# Fitting a minibinder to bacterial RecX

The binder covers a stretch of helices and loops on the bacterial regulatory protein RecX. This surface mixes leucine, alanine and tyrosine with charged glutamates and arginines, and it takes in the N-terminal tail of the target chain.

Target sequence: MQALSKTVYNSALEMLARREHSYLELTNKLAQQYQADDIEQALDKLKSQNYQSDQRFANEFVQMRFNQGKGSIKIAMDLKQRGIDNFDLSAYDFFALAKEVRVSKYGEVSPSNYKEKSKQQRFLQSRGFGFDEINCSFELSS

Starting minibinder, 65 residues: SKEADLAFDYNYLESLQKLVARLERKLAAVGDKDSDEANILRRQIFLIKVLIELPKSEIEAVKAS

Modelled complex:
């Protein structure tokens, strides 16, 4: 029998106790030390116990990344890499976020020339914002 | 050895108990008891308490032998 802290189940539960994880994220991290069949058995048990949930992971991850000023495209890509497809982002106002991120970095005054506007657009694109979100970020607040 | 495993289990238990105490203080400081922050903290505390029972059981088994 393995030492208490070295079973797949205990290792995964220790990770989950520190934060939420997706099933795929746990699988990939545990594969460095454990066999695939043992990992699957342990994670299926944790999932059945509701100790692991992709939905809770995605909810927590999206909220954190939104608060960090990351755009919807970047967040969707990061979720996909962690095994989460088609997460509904509609609860988050990425239009307002893109505006806040632009204003925070460059100020409220809209750019006066094409070169400066392009620079700001590339920055927002690098943060993962979509075309419509970026375009609306230059509109005057009412 | 049993002695080394017991020392490891005791140190691990102590670290988990310190973590629970810190998280419980954070939870008590949360103003909105129905907030997402409060719910996340309750879940973390619950899972760490599940983890705590494993070294407790091992320590008690060694003491009983």
């Amino acid at each position: 029998m393995q030492a208490l802290s070295k079973t797949v189940y205990n290792s995964a539960l220790e990770m989950l106790a520190r934060r939420e994880h997706s099933y795929l994220e746990l699988t990939n991290k545990l594969a460095q030390q454990y066999q695939a069949d043992d990992i699957e058995q342990a994670l299926d048990k944790l999932k059945s116990q509701n100790y692991q949930s992709d939905q809770r992971f995605a909810n927590e991850f999206v909220q954190m990344r939104f608060n960090q000023g990351k755009g919807s495209i970047k967040i969707a890509m990061d979720l996909k890499q962690r095994g989460i497809d088609n997460f509904d982002l509609s609860a988050y106002d990425f239009f307002a976020l893109a505006k806040e991120v632009r204003v925070s970095k460059y100020g409220e005054v809209s750019p006066s020339n094409y070169k400066e506007k392009s620079k700001q657009q590339r920055f927002l694109q690098s943060r993962g914002f979509g075309f419509d979100e970026i375009n609306c970020s230059f509109e005057l607040s009412s | 050895s049993k002695e080394a495993d017991l020392a490891f289990d005791y140190n691990y238990l102590e670290s988990l108990q310190k973590l629970v105490a810190r998280l419980e203080r954070k939870l008590a400081a949360v103003g909105d008891k129905d907030s997402d922050e409060a719910n996340i903290l309750r879940r973390q505390i619950f899972l760490i308490k599940v983890l705590i029972e494993l070294p407790k059981s091992e320590i008690e088994a060694v003491k009983a032998s």

Every structure and outcome here is computed, by predicting complexes and comparing their interfaces, and none is measured. Each mutant is ranked against the parent sequence, meaning the best design so far. Swaps are always in the binder, and RecX residues are marked as the target's.

## 1. Leu51Pro

Problem: Leu51, in the binder's second helix, rests against target Leu13 and Glu14. Does Leu51Pro damage predicted binding?

Solution: It does; predicted binding suffers, and the parent sequence stays. The mutant cannot be placed reliably on RecX. Proline probably distorts the helix while removing a useful nonpolar contact.

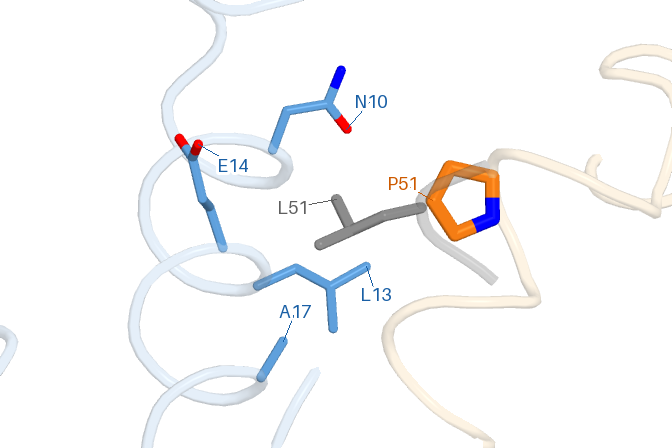
Leu51Pro is overlaid on the parent's pose, with the old side chain gray, the new one orange, and target Asn10, Leu13, Glu14 and Ala17 blue. Each close-up shows one of several predicted models, with close polar atoms joined by dashes; some don't hold up in repeat predictions, and the text doesn't count them.

## 2. Phe8Glu and Asp36Met

Problem: Phe8, in the first helix, lies against target Ser5, while Asp36, in the second, grazes target Gln63. Are Phe8Glu and Asp36Met bad news for binding?

Solution: No, good news: predicted binding rises, and this becomes the parent sequence. Glu8 has no lasting contact, but Met36 settles against target Glu60 and Gln63, and binder Arg43 gains a hydrogen bond to the backbone of target Leu16. Replacing an acid near a target glutamate may help, though neither swap is tested alone.

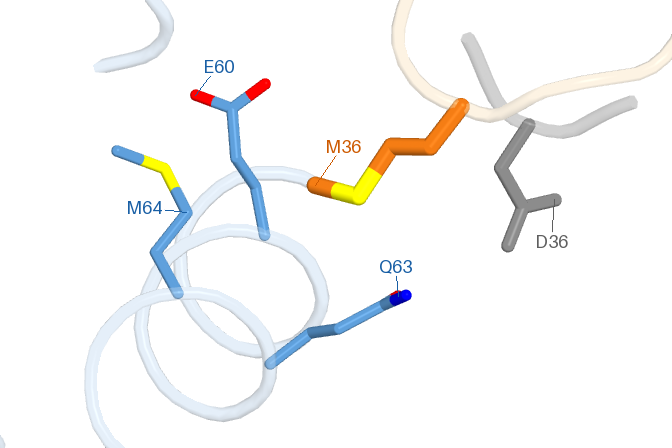
Asp36Met is shown with target Glu60, Gln63 and Met64.

## 3. Asp9Pro and Arg43Lys

Problem: First-helix Asp9 has no steady partner. Second-helix Arg43 forms a salt bridge with target Glu20 and a hydrogen bond to the backbone of target Leu16. How does Asp9Pro with Arg43Lys compare with the parent sequence?

Solution: It matches the parent closely in predicted affinity and is not kept. Pro9 stays off the target. Lys43 loses the hydrogen bond and sits near the like charge of target Arg56, but preserves the salt bridge, which may be what matters most.

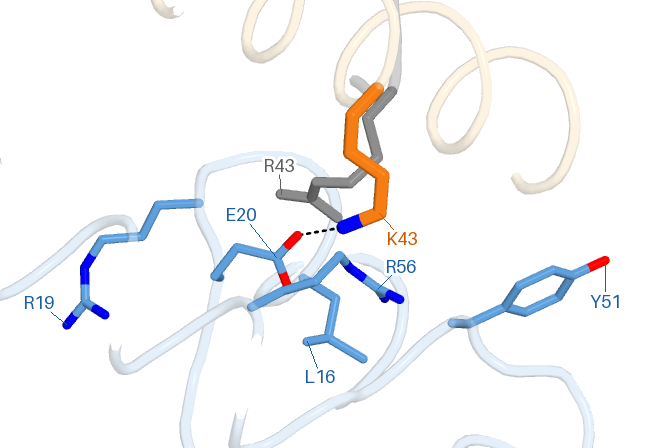
Arg43Lys is shown with target Leu16, Glu20, Tyr51 and Arg56.

## 4. Met36Gln and Leu51Tyr

Problem: Met36 touches target Glu60 and Gln63, and Leu51 touches target Leu13 and Glu14. Briefly, what do Met36Gln and Leu51Tyr do to binding?

Solution: They impair predicted binding severely, so the parent stands. No dependable pose emerges. Tyrosine may be too bulky for the space leucine fills, although the more polar glutamine could share the blame.

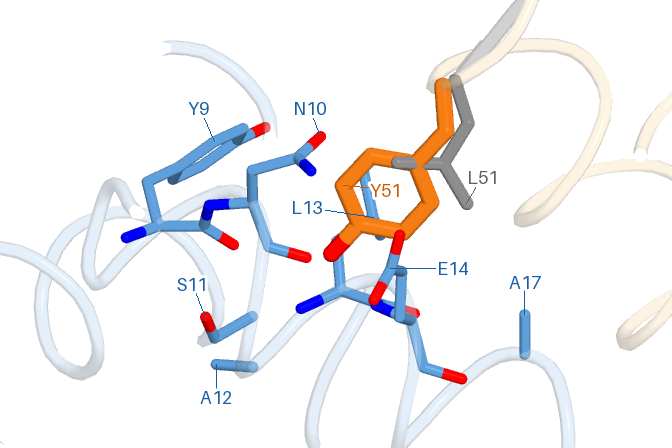
Leu51Tyr is overlaid on the parent's pose beside target Asn10, Leu13, Glu14 and Ala17.

## 5. Asp9Tyr and Leu51Arg

Problem: Asp9 makes no lasting contact, while Leu51 leans on target Leu13 and Glu14. Is Asp9Tyr with Leu51Arg better, worse or a tie?

Solution: Far worse in the prediction, and both swaps are dropped. The binder's placement becomes uncertain. Arginine might seem a match for target Glu14, but a long, charged side chain probably fits poorly against target Leu13. The part played by Tyr9 cannot be separated out.

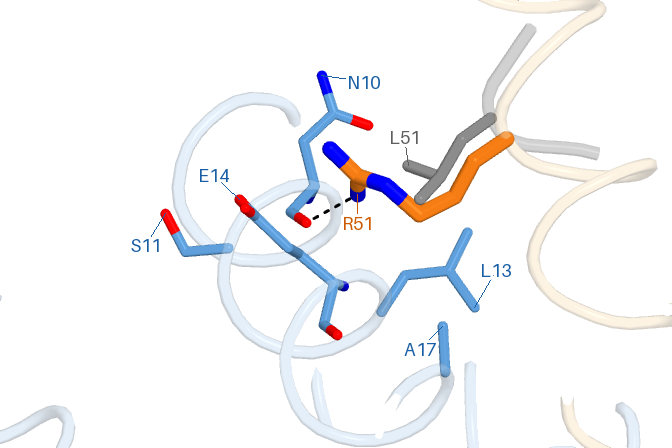
Leu51Arg is shown with target Asn10, Leu13, Glu14 and Ala17.

## 6. Arg43Met and Leu47Phe

Problem: Arg43 engages target Glu20 and Leu16. One helical turn along, Leu47 nestles among target Leu13, Leu16, Ala17 and Tyr51. Do Arg43Met and Leu47Phe damage binding?

Solution: They do; modelled binding suffers greatly, and the parent remains. There is no trustworthy pose to inspect. Methionine cannot form a salt bridge, and phenylalanine may crowd the nonpolar patch, so either could be responsible.

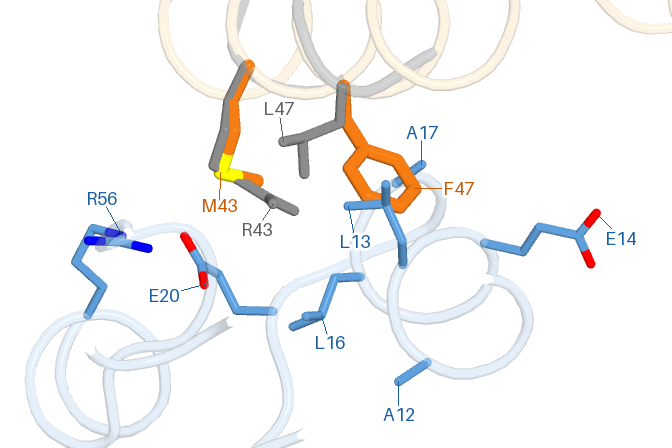
Arg43Met and Leu47Phe are overlaid on the parent's pose near target Leu13, Leu16, Ala17 and Glu20.

## 7. Met36Leu

Problem: Met36 lies across target Glu60 and Gln63. Is Met36Leu bad news for binding?

Solution: No, the predicted news is neutral, and methionine stays. Leu36 contacts only target Gln63, which suggests that a shorter nonpolar side chain serves without reaching target Glu60.

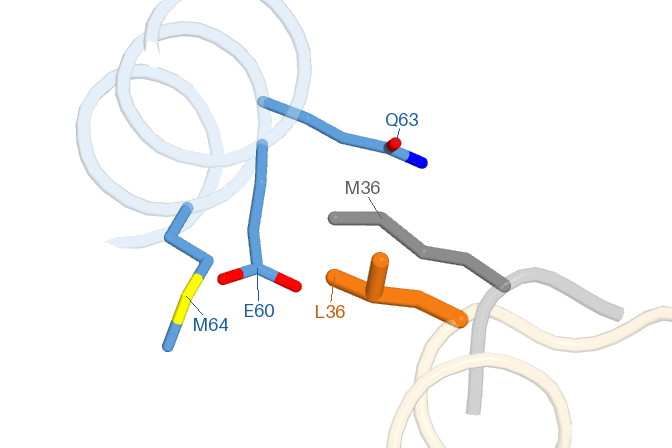
Met36Leu is shown with target Glu60, Gln63 and Met64.

## 8. Val50Phe

Problem: Val50, in the second helix, sits against target Leu13. How does Val50Phe compare with the parent sequence in affinity?

Solution: It is predicted to fall far short and is discarded. The mutant finds no convincing position on RecX. A large ring probably cannot fit where valine does and pushes the two surfaces apart.

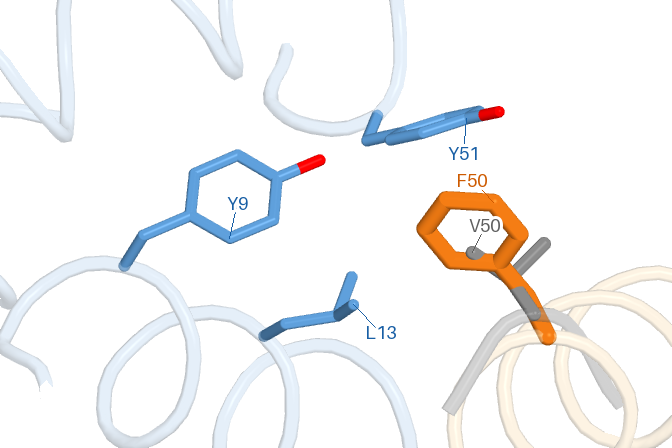
Val50Phe is shown with target Tyr9, Leu13 and Tyr51.

## 9. Glu58Phe

Problem: Glu58, late in the second helix, touches target Met1. In brief, what does Glu58Phe do to binding?

Solution: It has essentially no predicted effect, so the parent is unchanged. Phe58 meets target Met1 and Leu4, but extra packing against a possibly mobile tail seems to add little here.

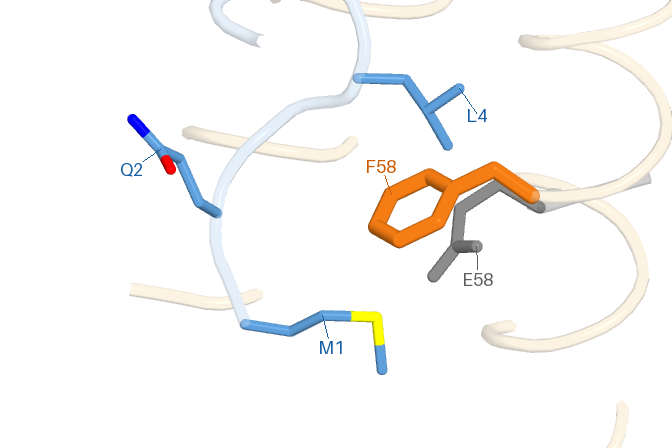
Glu58Phe is shown with target Met1, Gln2 and Leu4.

## 10. Tyr12Trp and Glu58Met

Problem: First-helix Tyr12 rests on target Ser5 and Glu14 and hydrogen-bonds to target Asn10 and Glu14. Glu58 touches target Met1. Is Tyr12Trp with Glu58Met better, worse or a tie?

Solution: Worse, as computed, and neither swap is kept. Trp12 only brushes target Glu14, and Met58 has no stable contact. Since position 58 tolerates phenylalanine, losing tyrosine's hydrogen bonds is the likelier cause, though this is not isolated.

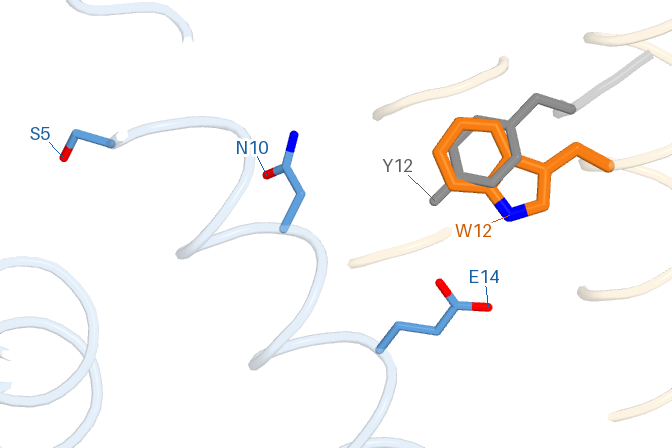
Tyr12Trp is shown with target Ser5, Asn10 and Glu14.

## 11. Glu58Lys

Problem: Glu58 still lies against target Met1. Does reversing its charge with Glu58Lys damage binding?

Solution: It doesn't; predicted binding is stable, and the parent carries on. Lys58 merely skims target Ala3. With acidic, aromatic and basic residues ranking alike, this position appears undemanding.

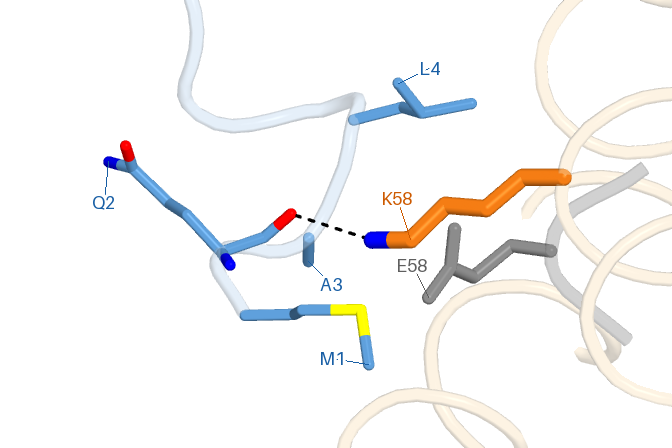
Glu58Lys is shown with target Met1, Gln2, Ala3 and Leu4.

## 12. Leu19Arg

Problem: Leu19, in the first helix, has no regular contact with RecX. Is Leu19Arg bad news for binding?

Solution: No, modelled binding rises, giving a new parent sequence. Arg19 forms a salt bridge with target Glu14, which probably outweighs repulsion from nearby target Arg18. The pose also shifts, and binder Arg43 moves its hydrogen bond from the backbone of target Leu16 to that of target Tyr51.

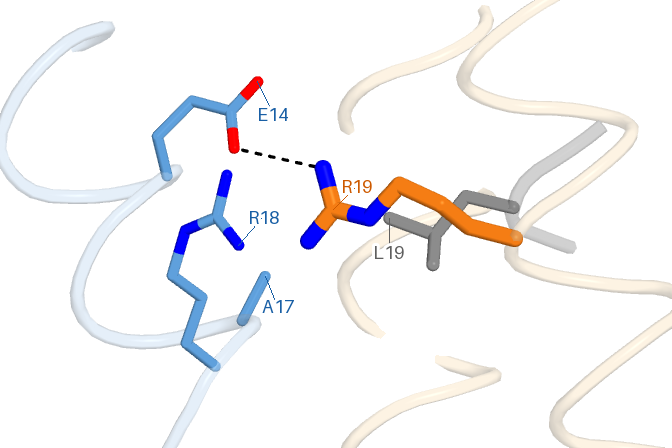
Leu19Arg is shown with target Glu14, Ala17 and Arg18.

## 13. Tyr12Lys and Arg43Thr

Problem: Tyr12 hydrogen-bonds to target Glu14, while Arg43 pairs with target Glu20 and bonds to the backbone of target Tyr51. How does Tyr12Lys with Arg43Thr compare with the parent sequence?

Solution: Its expected affinity falls far short, and it is set aside. Lys12 forms a salt bridge with target Glu14 and binder Met36 reaches target Asn59, but Thr43 scarcely meets target Glu20 and Arg56. Losing arginine's reach and charge plausibly outweighs those gains, though losing the tyrosine may also hurt.

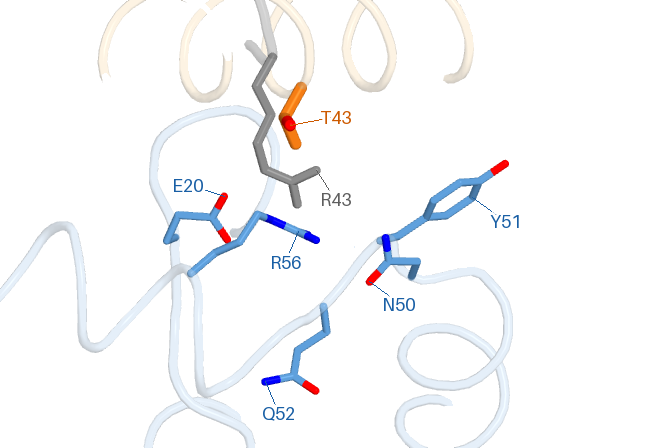
Arg43Thr is shown with target Glu20, Tyr51 and Arg56.

## 14. Ile48Thr

Problem: Ile48, in the second helix, makes glancing contact with target Ala17. Briefly, what does Ile48Thr do to binding?

Solution: It improves predicted binding and joins the parent sequence. Thr48 is smaller and more polar but touches target Ala17 just as lightly, so the contacts do not explain the gain.

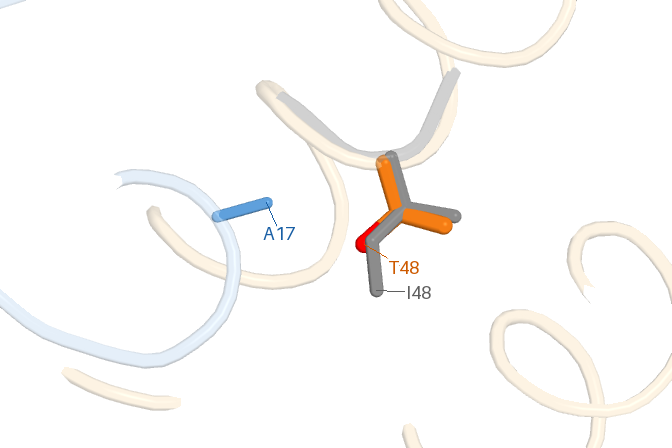
Ile48Thr is shown with target Ala17.

## 15. Ala4Leu and Glu8His

Problem: Ala4 and Glu8 sit early in the first helix, neither with a steady target partner. Is Ala4Leu with Glu8His better, worse or a tie?

Solution: A predicted tie, so the parent stays. Neither new side chain engages RecX consistently, which probably explains the indifference.

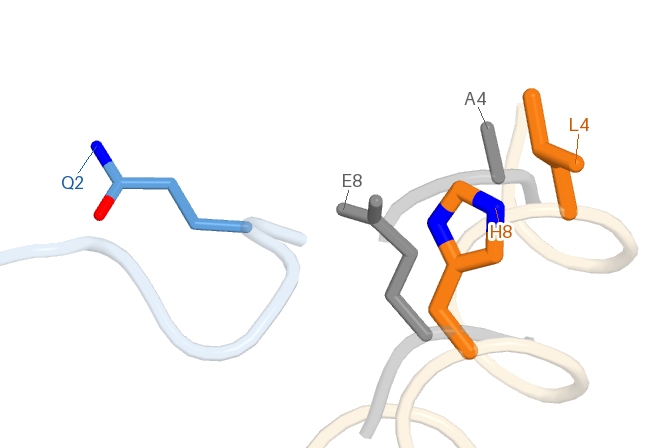
Ala4Leu and Glu8His are shown with target Gln2.

## 16. Leu51Val and Leu54Met

Problem: In the second helix, Leu51 contacts target Leu13 and Glu14, and Leu54 contacts target Asn10. Do Leu51Val and Leu54Met damage binding?

Solution: They don't; computed binding holds steady, though neither is adopted. Both new residues keep the same partners. Binder Arg43 shifts its packing from target Glu20 to target Arg56, and binder Val50 loses touch with target Tyr51. Valine apparently supplies the compact nonpolar contact that proline, tyrosine and arginine do not.

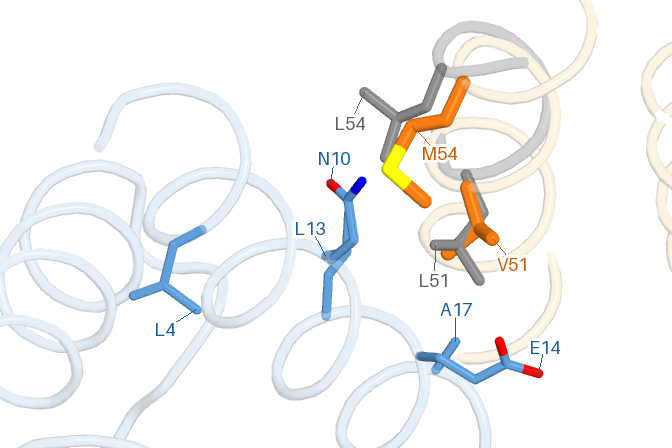
Leu51Val and Leu54Met are shown with target Leu4, Asn10, Leu13 and Glu14.

## 17. Asp9Leu and Pro55Ala

Problem: Neither Asp9 in the first helix nor Pro55 in the second holds a steady contact in the parent. Are Asp9Leu and Pro55Ala bad news for binding?

Solution: No, predicted binding rises, and both are carried forward. Leu9 rests on target Ala3, Ala55 grazes target Leu4, and binder Tyr12 now meets target Met1, Ala3 and Leu4. Binder Arg43 and Leu54 lose their packing against target Glu20 and Asn10, respectively. Leucine may help seat the target's tail, and alanine may steady the helix, but their effects cannot be separated.

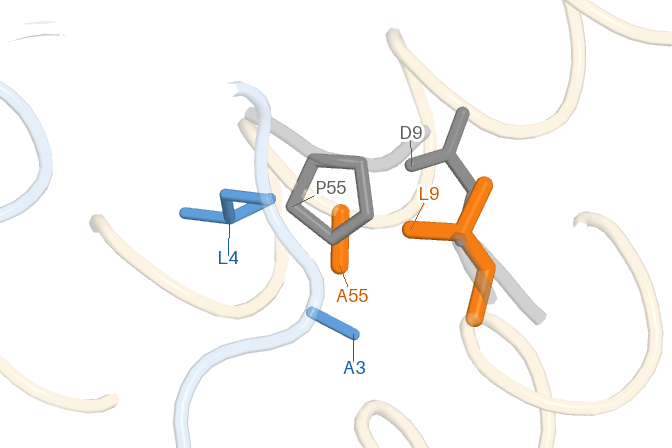
Asp9Leu and Pro55Ala are shown with target Ala3 and Leu4.

## What RecX wants from a binder

Mutant 17 is the best overall, ranking far above the start with a confidently predicted interface. It carries Phe8Glu, Asp9Leu, Leu19Arg, Asp36Met, Ile48Thr and Pro55Ala.

Final sequence: SKEADLAELYNYLESLQKRVARLERKLAAVGDKDSMEANILRRQIFLTKVLIELAKSEIEAVKAS

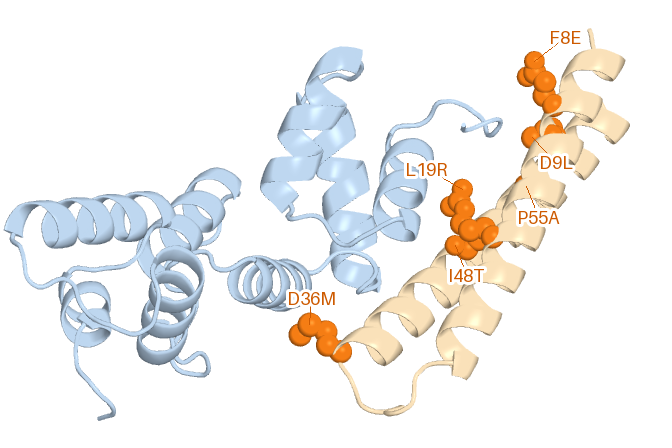
The whole final complex is shown with RecX pale blue, the binder pale orange, and side chains that differ from the start as orange spheres.

The predictions favor modestly sized aliphatic side chains at binder positions 47, 50 and 51, facing the patch around target Leu13, Leu16 and Ala17. Beside them, binder Phe46 rests on target Tyr51 and binder Gln44 bonds to the backbone of target Arg18, although neither is varied.

Around this core, they favor positive charges that reach the target's glutamates: arginine at 19 for target Glu14, and arginine or perhaps lysine at 43 for target Glu20. Threonine is preferred to isoleucine at 48, for unclear reasons. Evidence resting largely on paired swaps supports tyrosine at 12, methionine or leucine at 36, and leucine at 9 with alanine at 55. Positions 4, 8 and 58 appear permissive.

The predictions disfavor proline at 51 and phenylalanine at 50. Less certainly, because these swaps come in pairs, they also argue against bulky or charged residues at 51, a ring at 47, an uncharged residue at 43, and replacing binder Tyr12.